Client: What surface of the target does this binder cover?

Consultant: The target is a DNA-binding/molybdate-binding domain-containing protein, possibly just one domain of it. The binder, a 79-residue minibinder, covers a positively charged stretch at the target's amino terminus, the start of a short helix, and a patch of strands with a connecting loop.

Client: Here is the target sequence: MKVSARNQLVGKVVDIIEGAVNNEVILSLAHGEKLATIITKESCDTLHIKKDGEAIAIIKAPWVVLALPDCGLNFSARNQFTGKVTHLSQGAVNSTVHLETTKGLELTAVITNESLQEMQLAKGSEVLALVKASSVIVATRK

And here is the starting binder: GFGGITRADLRELSLEELYELAEDFGLPEADYEEKYPDYTDAEMKEQIVEEIMDNLEAFPDDEKNIAAVREALRRHRAQ

In silico complex, binder last:
Amino acid sequence: MKVSARNQLVGKVVDIIEGAVNNEVILSLAHGEKLATIITKESCDTLHIKKDGEAIAIIKAPWVVLALPDCGLNFSARNQFTGKVTHLSQGAVNSTVHLETTKGLELTAVITNESLQEMQLAKGSEVLALVKASSVIVATRK
Amino acid sequence: GFGGITRADLRELSLEELYELAEDFGLPEADYEEKYPDYTDAEMKEQIVEEIMDNLEAFPDDEKNIAAVREALRRHRAQ
Repeated sequence: MKVSARNQLVGKVVDIIEGAVNNEVILSLAHGEKLATIITKESCDTLHIKKDGEAIAIIKAPWVVLALPDCGLNFSARNQFTGKVTHLSQGAVNSTVHLETTKGLELTAVITNESLQEMQLAKGSEVLALVKASSVIVATRK
Repeated sequence: GFGGITRADLRELSLEELYELAEDFGLPEADYEEKYPDYTDAEMKEQIVEEIMDNLEAFPDDEKNIAAVREALRRHRAQ
């Protein structure tokens, strides 16, 4: 696997919603999790994205945003997953956070240690994972 | 790059220096070995360089991230 992103999620295309410039491509991932992506129409054509086809969602760990479920905000991010922290790798400046969604999908995030402390995250903490649809890179197998 | 840091700057570091720097970012060497067991040293260096740049891009105003990278570069250049 020669892709630098920590989240490489195999899915199936379940919907394609055509726009003027971009398409919205909805993936069904492991455990029935749904993921919305936004890619250009040209990319969709070049990749031959079709309903029922396989696609891989590639999401860099720092682009997975974590929020406390009770922070009092509503978010524009199309993808919002409730989950729990399963493991933390705390460095001197940033920390890698491993989480599992309520349906069982594994995601990896990176946050600053200041955020880790402010959110008081630990193994077992409930979190909301946020991923912008436009931050997802969609790939297909050659 | 952020704070004047570029991929070329990070490529000056040895693989061992890159592993040490990645630890500061919560990216331990054991994770790299587990996830990428078949990478050559050159491929592993590029992996770590890209992930450090991703951290800088995601948190562009975080002075601690920039300082950690600059310290690693300073130590390397002083050898």

How do they fit together?

Consultant: Binder Asp24 and Gly26 make backbone hydrogen bonds along target Ala92 to Asn94. Binder Glu43, Glu51 and Asp54 form salt bridges with target Lys2, Arg6 and Lys60, respectively, and binder Phe59 rests on target Val110 to Thr112. All structures and outcomes here are computed, not measured. Each variant is compared with the reference, the best binder so far.

Client: What happens on changing tyrosine 32 to tryptophan, in helix 3?

Consultant: Predicted binding is weaker, so the start remains the reference. Either ring only grazes target Arg6, and binder Asp31 gains a salt bridge to that arginine, so the contacts don't explain the loss.

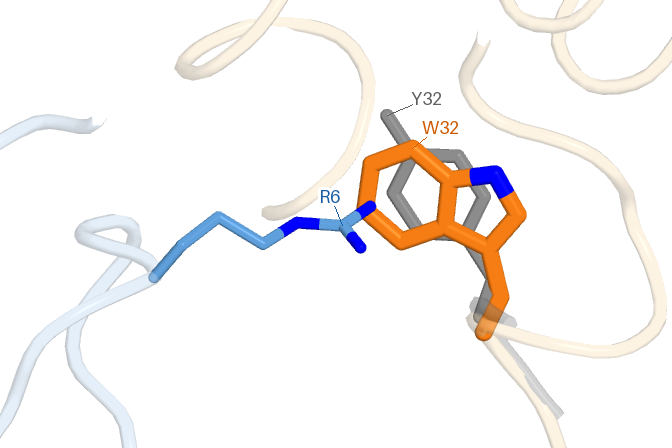
Tyrosine 32 to tryptophan beside target Arg6, with the old side chain gray, the new one orange and the target blue. Dashes in these pictures mark polar contacts in a single prediction; the text goes by what most predictions agree on, which may be fewer bonds.

Client: And lysine 35 to arginine with tyrosine 39 to glutamate, both in a loop?

Consultant: The pair is predicted to be helpful and enters the reference. Arg35 still lies against target Arg6, despite their like charges, and adds a hydrogen bond to the backbone of target Ala5. Glu39 touches target Lys2 as the tyrosine does, and an acid plausibly suits that basic neighbour better. Neither edit can be credited alone.

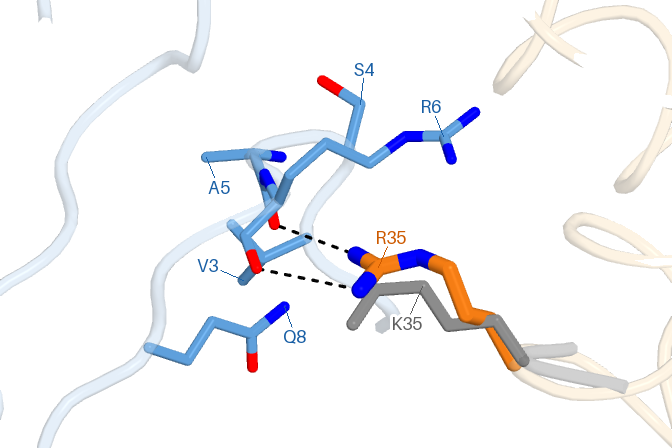
Lysine 35 to arginine, with target Val3 to Arg6 and Gln8.

Client: What about lysine 64 to glutamate, in helix 5?

Consultant: By the model, that variant is far less likely to bind. Both side chains contact target Val93, but binder Phe59 loses its contact with target Pro62. Reversing the charge may be unfavorable in this region.

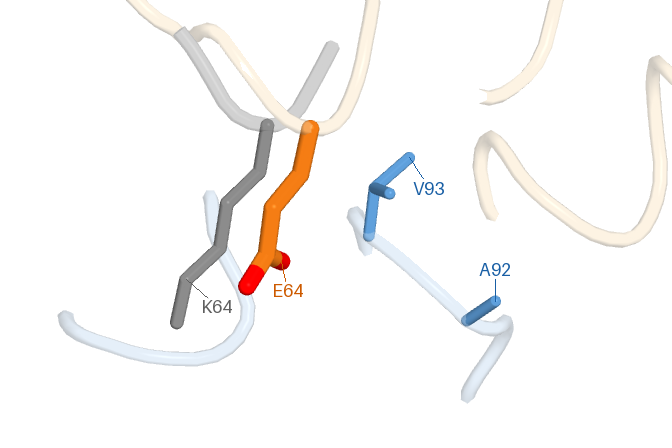
Lysine 64 to glutamate, near target Ala92 and Val93.

Client: Suppose helix 4 takes glutamine 47 to arginine, asparagine 55 to glutamine and glutamate 57 to phenylalanine?

Consultant: Predicted binding is stronger, and all three carry forward. Gln55 keeps the hydrogen bond to target Asn94 and, being longer, also reaches target Val110. Arg47 stays against target Ser4 but loses the bond to its backbone, while Phe57 touches target Trp63 less than the glutamate does. Elsewhere, binder Tyr32 and Arg35 gain hydrogen bonds to target Arg6 and Gln8. The benefit can't be assigned to one edit.

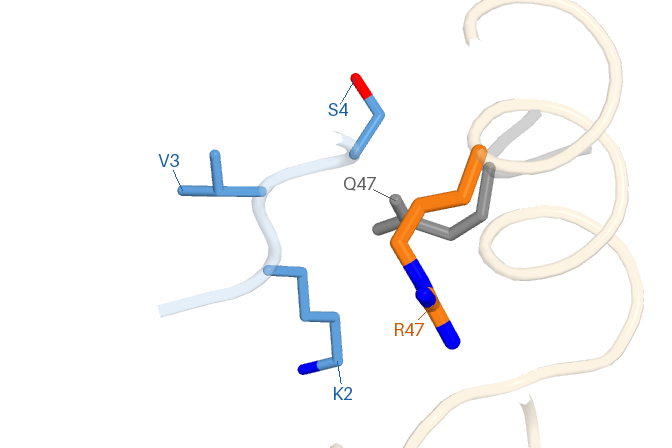
Glutamine 47 to arginine, with target Lys2, Val3 and Ser4.

Client: How about glutamate 23 to methionine in helix 2, with glutamate 51 to threonine in helix 4?

Consultant: Together they are predicted to be very harmful, and the binder can no longer be placed reliably. In the reference, Glu23 only skims target Gly91 and Ala92, whereas Glu51 pairs with target Arg6. Losing that salt bridge seems the likelier cause.

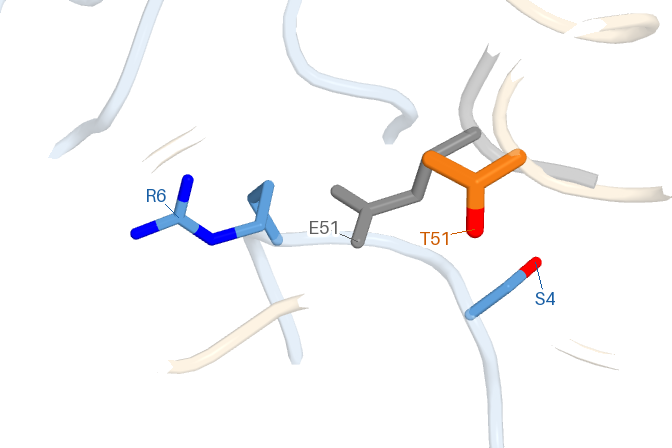
Glutamate 51 to threonine, beside target Ser4 and Arg6.

Client: And lysine 64 to leucine with asparagine 65 to phenylalanine, in helix 5?

Consultant: Predicted binding is far weaker, with no dependable bound arrangement. The edits remove a positive charge beside target Val93 and a side chain that hydrogen-bonds to target Asn94. Either loss could matter.

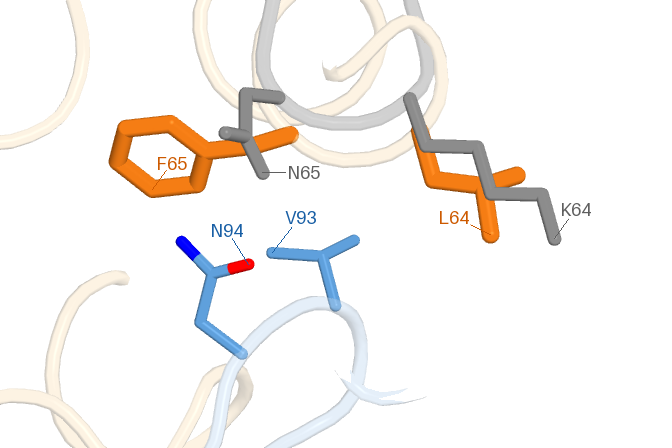
Lysine 64 to leucine and asparagine 65 to phenylalanine, laid onto the reference pose by target Val93 and Asn94.

Client: What of glutamine 55 to valine with asparagine 65 to glutamate?

Consultant: This combination is predicted to be strongly deleterious. Glu65 preserves a hydrogen bond to target Asn94 and adds packing there and on target Val93. Val55 still meets target Val110, but its side chain cannot bond to Asn94. The missing amide or the added charge may be responsible.

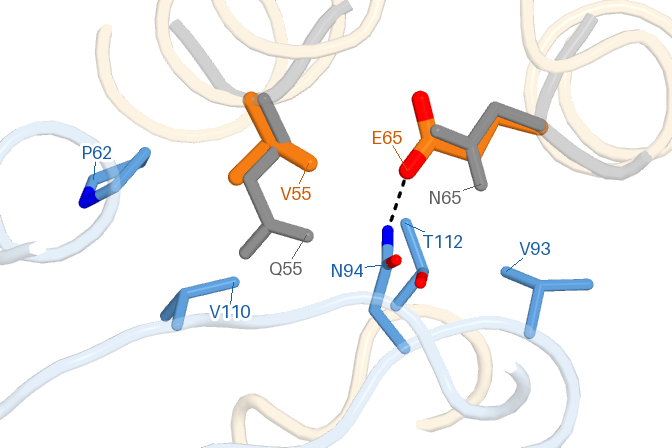
Glutamine 55 to valine and asparagine 65 to glutamate, among target Pro62, Val93, Asn94, Val110 and Thr112.

Client: What does aspartate 54 to phenylalanine do, in helix 4?

Consultant: It makes binding much less likely, by the model, and leaves the binder's position uncertain. Asp54 forms a salt bridge with target Lys60. A bulky, uncharged ring cannot replace that pairing, which probably explains the drop.

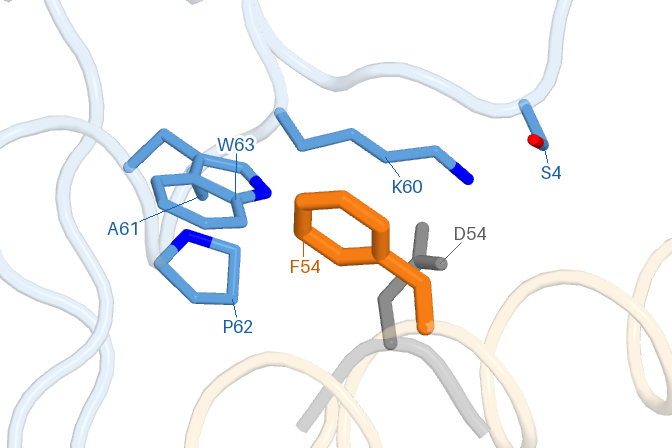
Aspartate 54 to phenylalanine, with target Ser4 and Lys60 to Trp63.

Client: Consider leucine 27 to isoleucine in a loop, plus glutamate 43 to leucine and glutamate 50 to phenylalanine in helix 4.

Consultant: Predicted binding is weaker. Binder positions 27 and 50 make only glancing contact before and after. Leu43 gives up the salt bridge to target Lys2, although binder Glu39 forms one instead, and hydrogen bonds to target Arg6 and Gln8 disappear. Removing two acids near a basic stretch may be the cost.

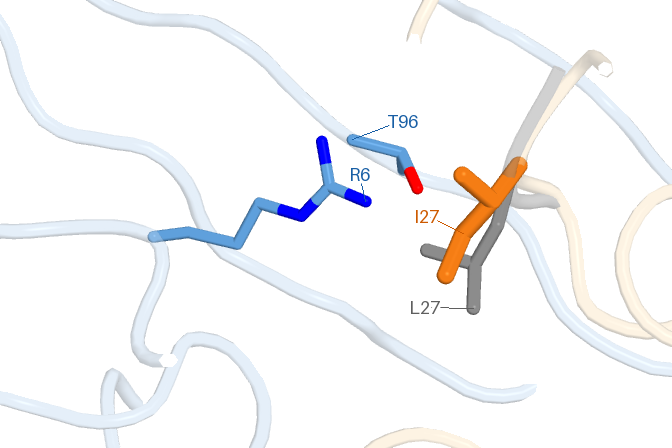
Leucine 27 to isoleucine, near target Arg6 and Thr96.

Client: And glutamine 55 to leucine by itself?

Consultant: That edit is predicted to be very harmful. Leucine sits against target Pro62 and Val110 but lacks the amide that bonds to target Asn94. Binder Asp24 and Gly26 also lose their backbone bonds to Asn94, suggesting that glutamine helps hold this whole network together.

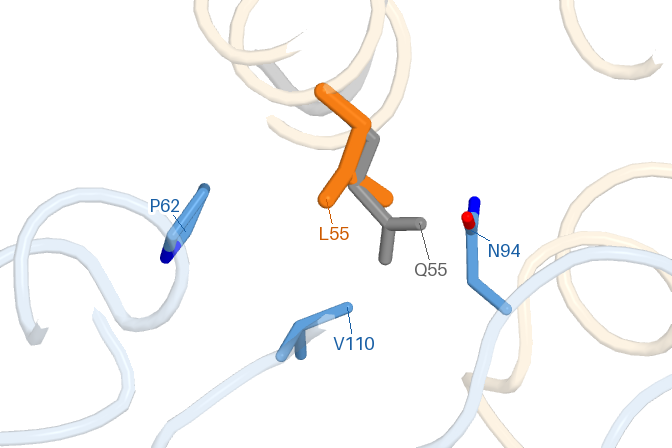
Glutamine 55 to leucine, with target Pro62, Asn94 and Val110.

Client: What about glutamate 50 to valine, with alanine 68 to tyrosine in helix 5?

Consultant: The model rates it far less likely to bind. Light contacts become fuller ones, Val50 with target Ser4 and Tyr68 with target Ala92 and Val93. However, binder Asp24 loses its backbone bond to target Asn94, and binder Phe59 leaves target Pro62. The added bulk may displace more useful contacts.

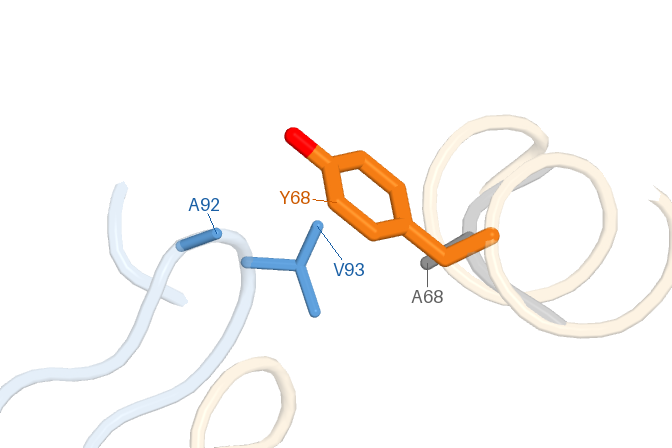
Alanine 68 to tyrosine, beside target Ala92 and Val93.

Client: How does aspartate 62 to asparagine fare, in the loop before helix 5?

Consultant: It is predicted to be beneficial, and this variant becomes the reference. The aspartate merely brushes target Thr112, whereas the asparagine hydrogen-bonds to target Glu114. An amide of similar size probably replaces repulsion between two acids with a favorable contact.

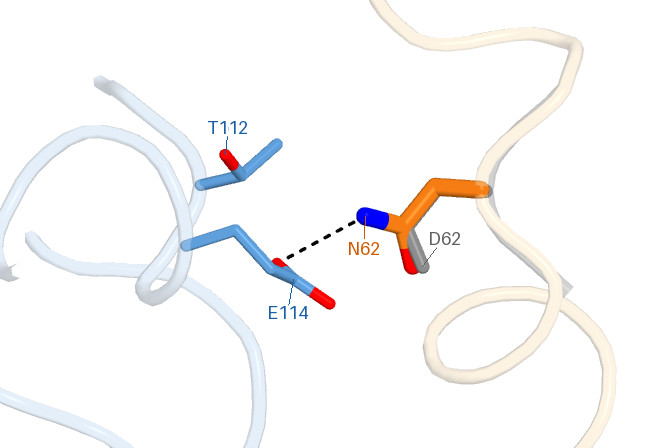
Aspartate 62 to asparagine, with target Thr112 and Glu114.

Client: And asparagine 65 to glutamine?

Consultant: Predicted binding is weaker. In this reference, Asn65 hardly reaches target Val93 and Asn94. Glutamine lies against Asn94 and bonds to it, and binder Phe59 and Asn62 gain contacts there too, so the contacts leave the decline unexplained.

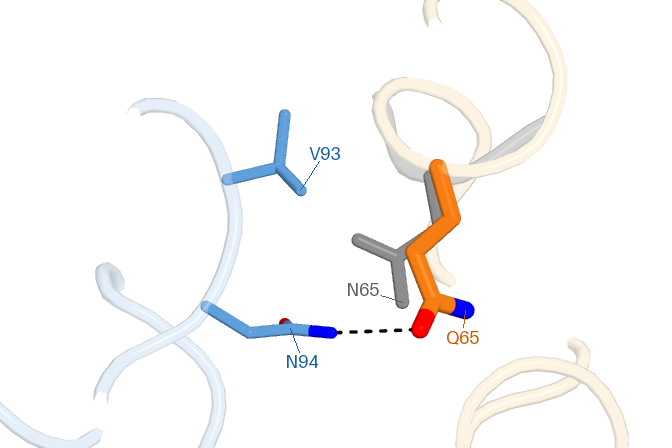
Asparagine 65 to glutamine, near target Val93 and Asn94.

Client: What follows from valine 69 to alanine, in helix 5?

Consultant: Much weaker predicted binding, with no trustworthy placement. Val69 has no consistent contact with the target, so the effect is presumably indirect, perhaps through the binder's own packing.

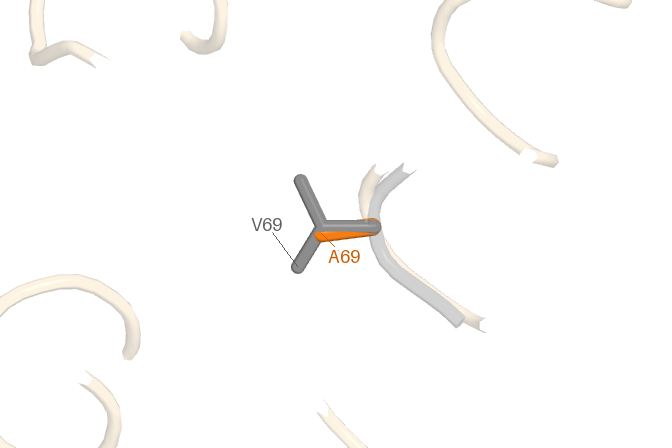
Valine 69 to alanine, laid onto the reference pose.

Client: What if asparagine 65 to glutamine, alanine 68 to valine and valine 69 to alanine come together?

Consultant: The trio is predicted to be deleterious, though less so than Ala69 alone. Gln65 and Val68 both settle against target Val93, and Gln65 bonds to target Asn94, while binder Asp24 loses its backbone bond there. The neighbouring edits seem to compensate partly for the smaller residue at 69, so the need for valine depends on context.

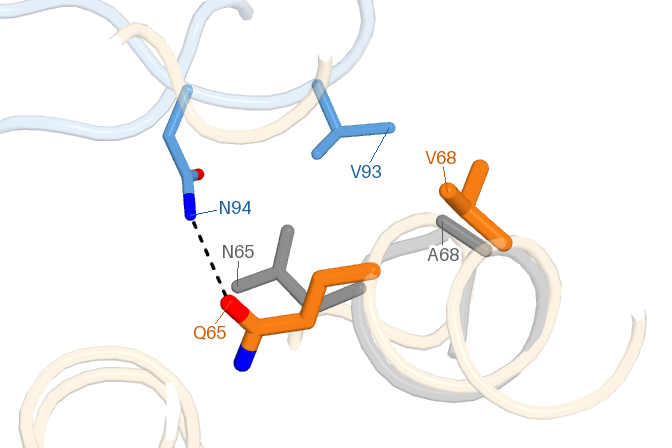
Asparagine 65 to glutamine and alanine 68 to valine, with target Val93 and Asn94.

Client: How about glutamate 51 to tryptophan?

Consultant: Binding is far less likely, by the model, and no convincing complex emerges. Glu51 contacts target Ser4 and forms a salt bridge with target Arg6. Since the variant carrying the small threonine also fares badly, lost charge is a simpler explanation than bulk alone.

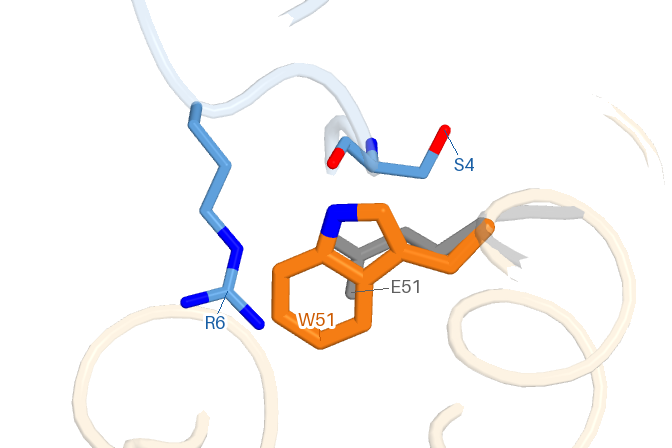
Glutamate 51 to tryptophan, laid onto the reference pose by target Ser4 and Arg6.

Client: And lysine 64 to leucine on its own?

Consultant: It is predicted to be highly deleterious, leaving the binder without a clear placement. In this reference, Lys64 lies along target Val93 and pairs with target Glu114. Leucine offers hydrocarbon but no charge. Taken with the glutamate variant, this suggests that the positive tip matters.

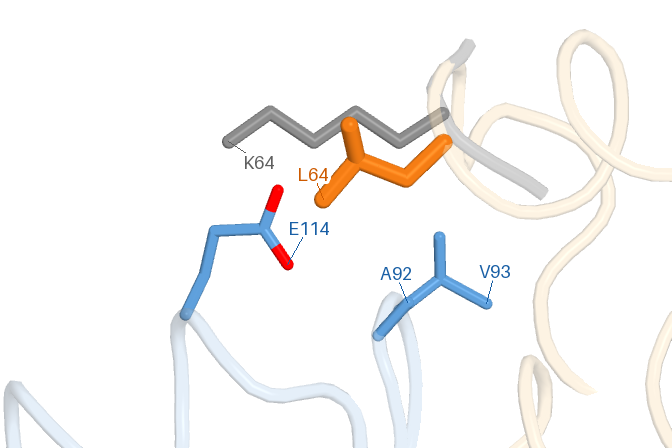
Lysine 64 to leucine, laid onto the reference pose by target Ala92, Val93 and Glu114.

Client: What about aspartate 24 to phenylalanine in helix 2, with glutamine 55 to alanine?

Consultant: Predicted binding is far weaker, and the bound arrangement is uncertain. In the reference, both residues bond to target Asn94, Asp24 through its backbone. Alanine removes the amide at 55, and a large ring at 24 might disturb the backbone pairing, but their effects can't be separated.

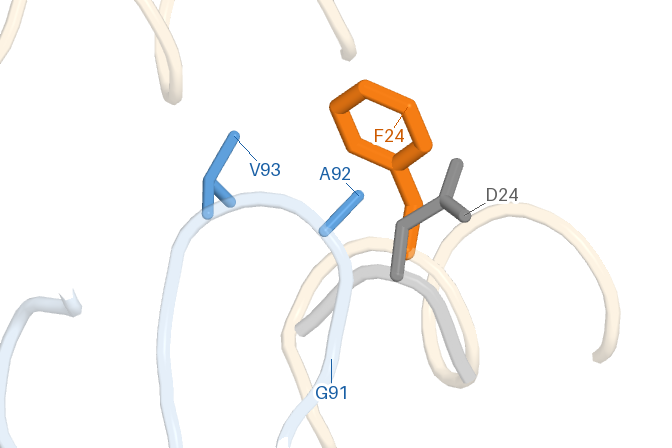
Aspartate 24 to phenylalanine, beside target Gly91, Ala92 and Val93.

Client: Which design is best overall?

Consultant: The current reference, carrying Arg35, Glu39, Arg47, Gln55, Phe57 and Asn62. Its predicted binding is far stronger than the start's, and its interface is modelled with confidence. Its sequence is: GFGGITRADLRELSLEELYELAEDFGLPEADYEERYPDETDAEMKERIVEEIMDQLFAFPDNEKNIAAVREALRRHRAQ

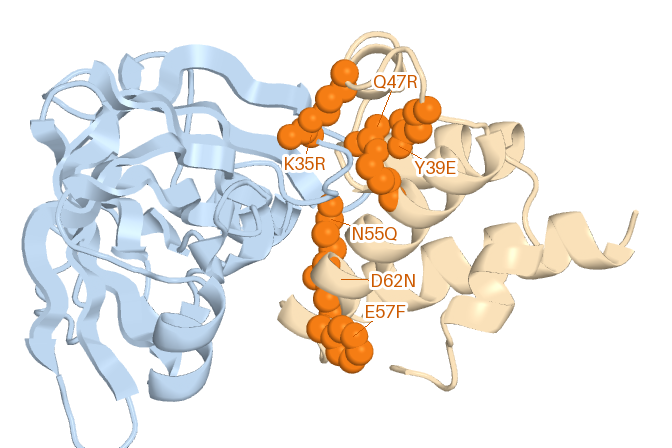
The final complex, with the target pale blue, the binder pale orange and side chains that differ from the start as orange spheres.

Client: So what does this target want from a binder?

Consultant: The predictions favor acids facing its basic residues, most clearly binder Glu51 at target Arg6 and binder Asp54 at target Lys60, and more tentatively binder Glu43 at target Lys2. They favor keeping the backbone bonds from binder positions 24 and 26 to target Asn94, supported by an amide at 55. Near target Glu114, they prefer a neutral amide at binder position 62 and lysine at 64. Binder Phe25, Ala58 and Phe59 supply hydrophobic contact, though no variant tests them.

They disfavor trading those charged or hydrogen-bonding side chains for hydrophobic ones, putting an acid at binder position 64, or shrinking binder Val69. Variants with larger residues at binder positions 65 and 68 also have weaker predicted binding, even when they touch more of the target.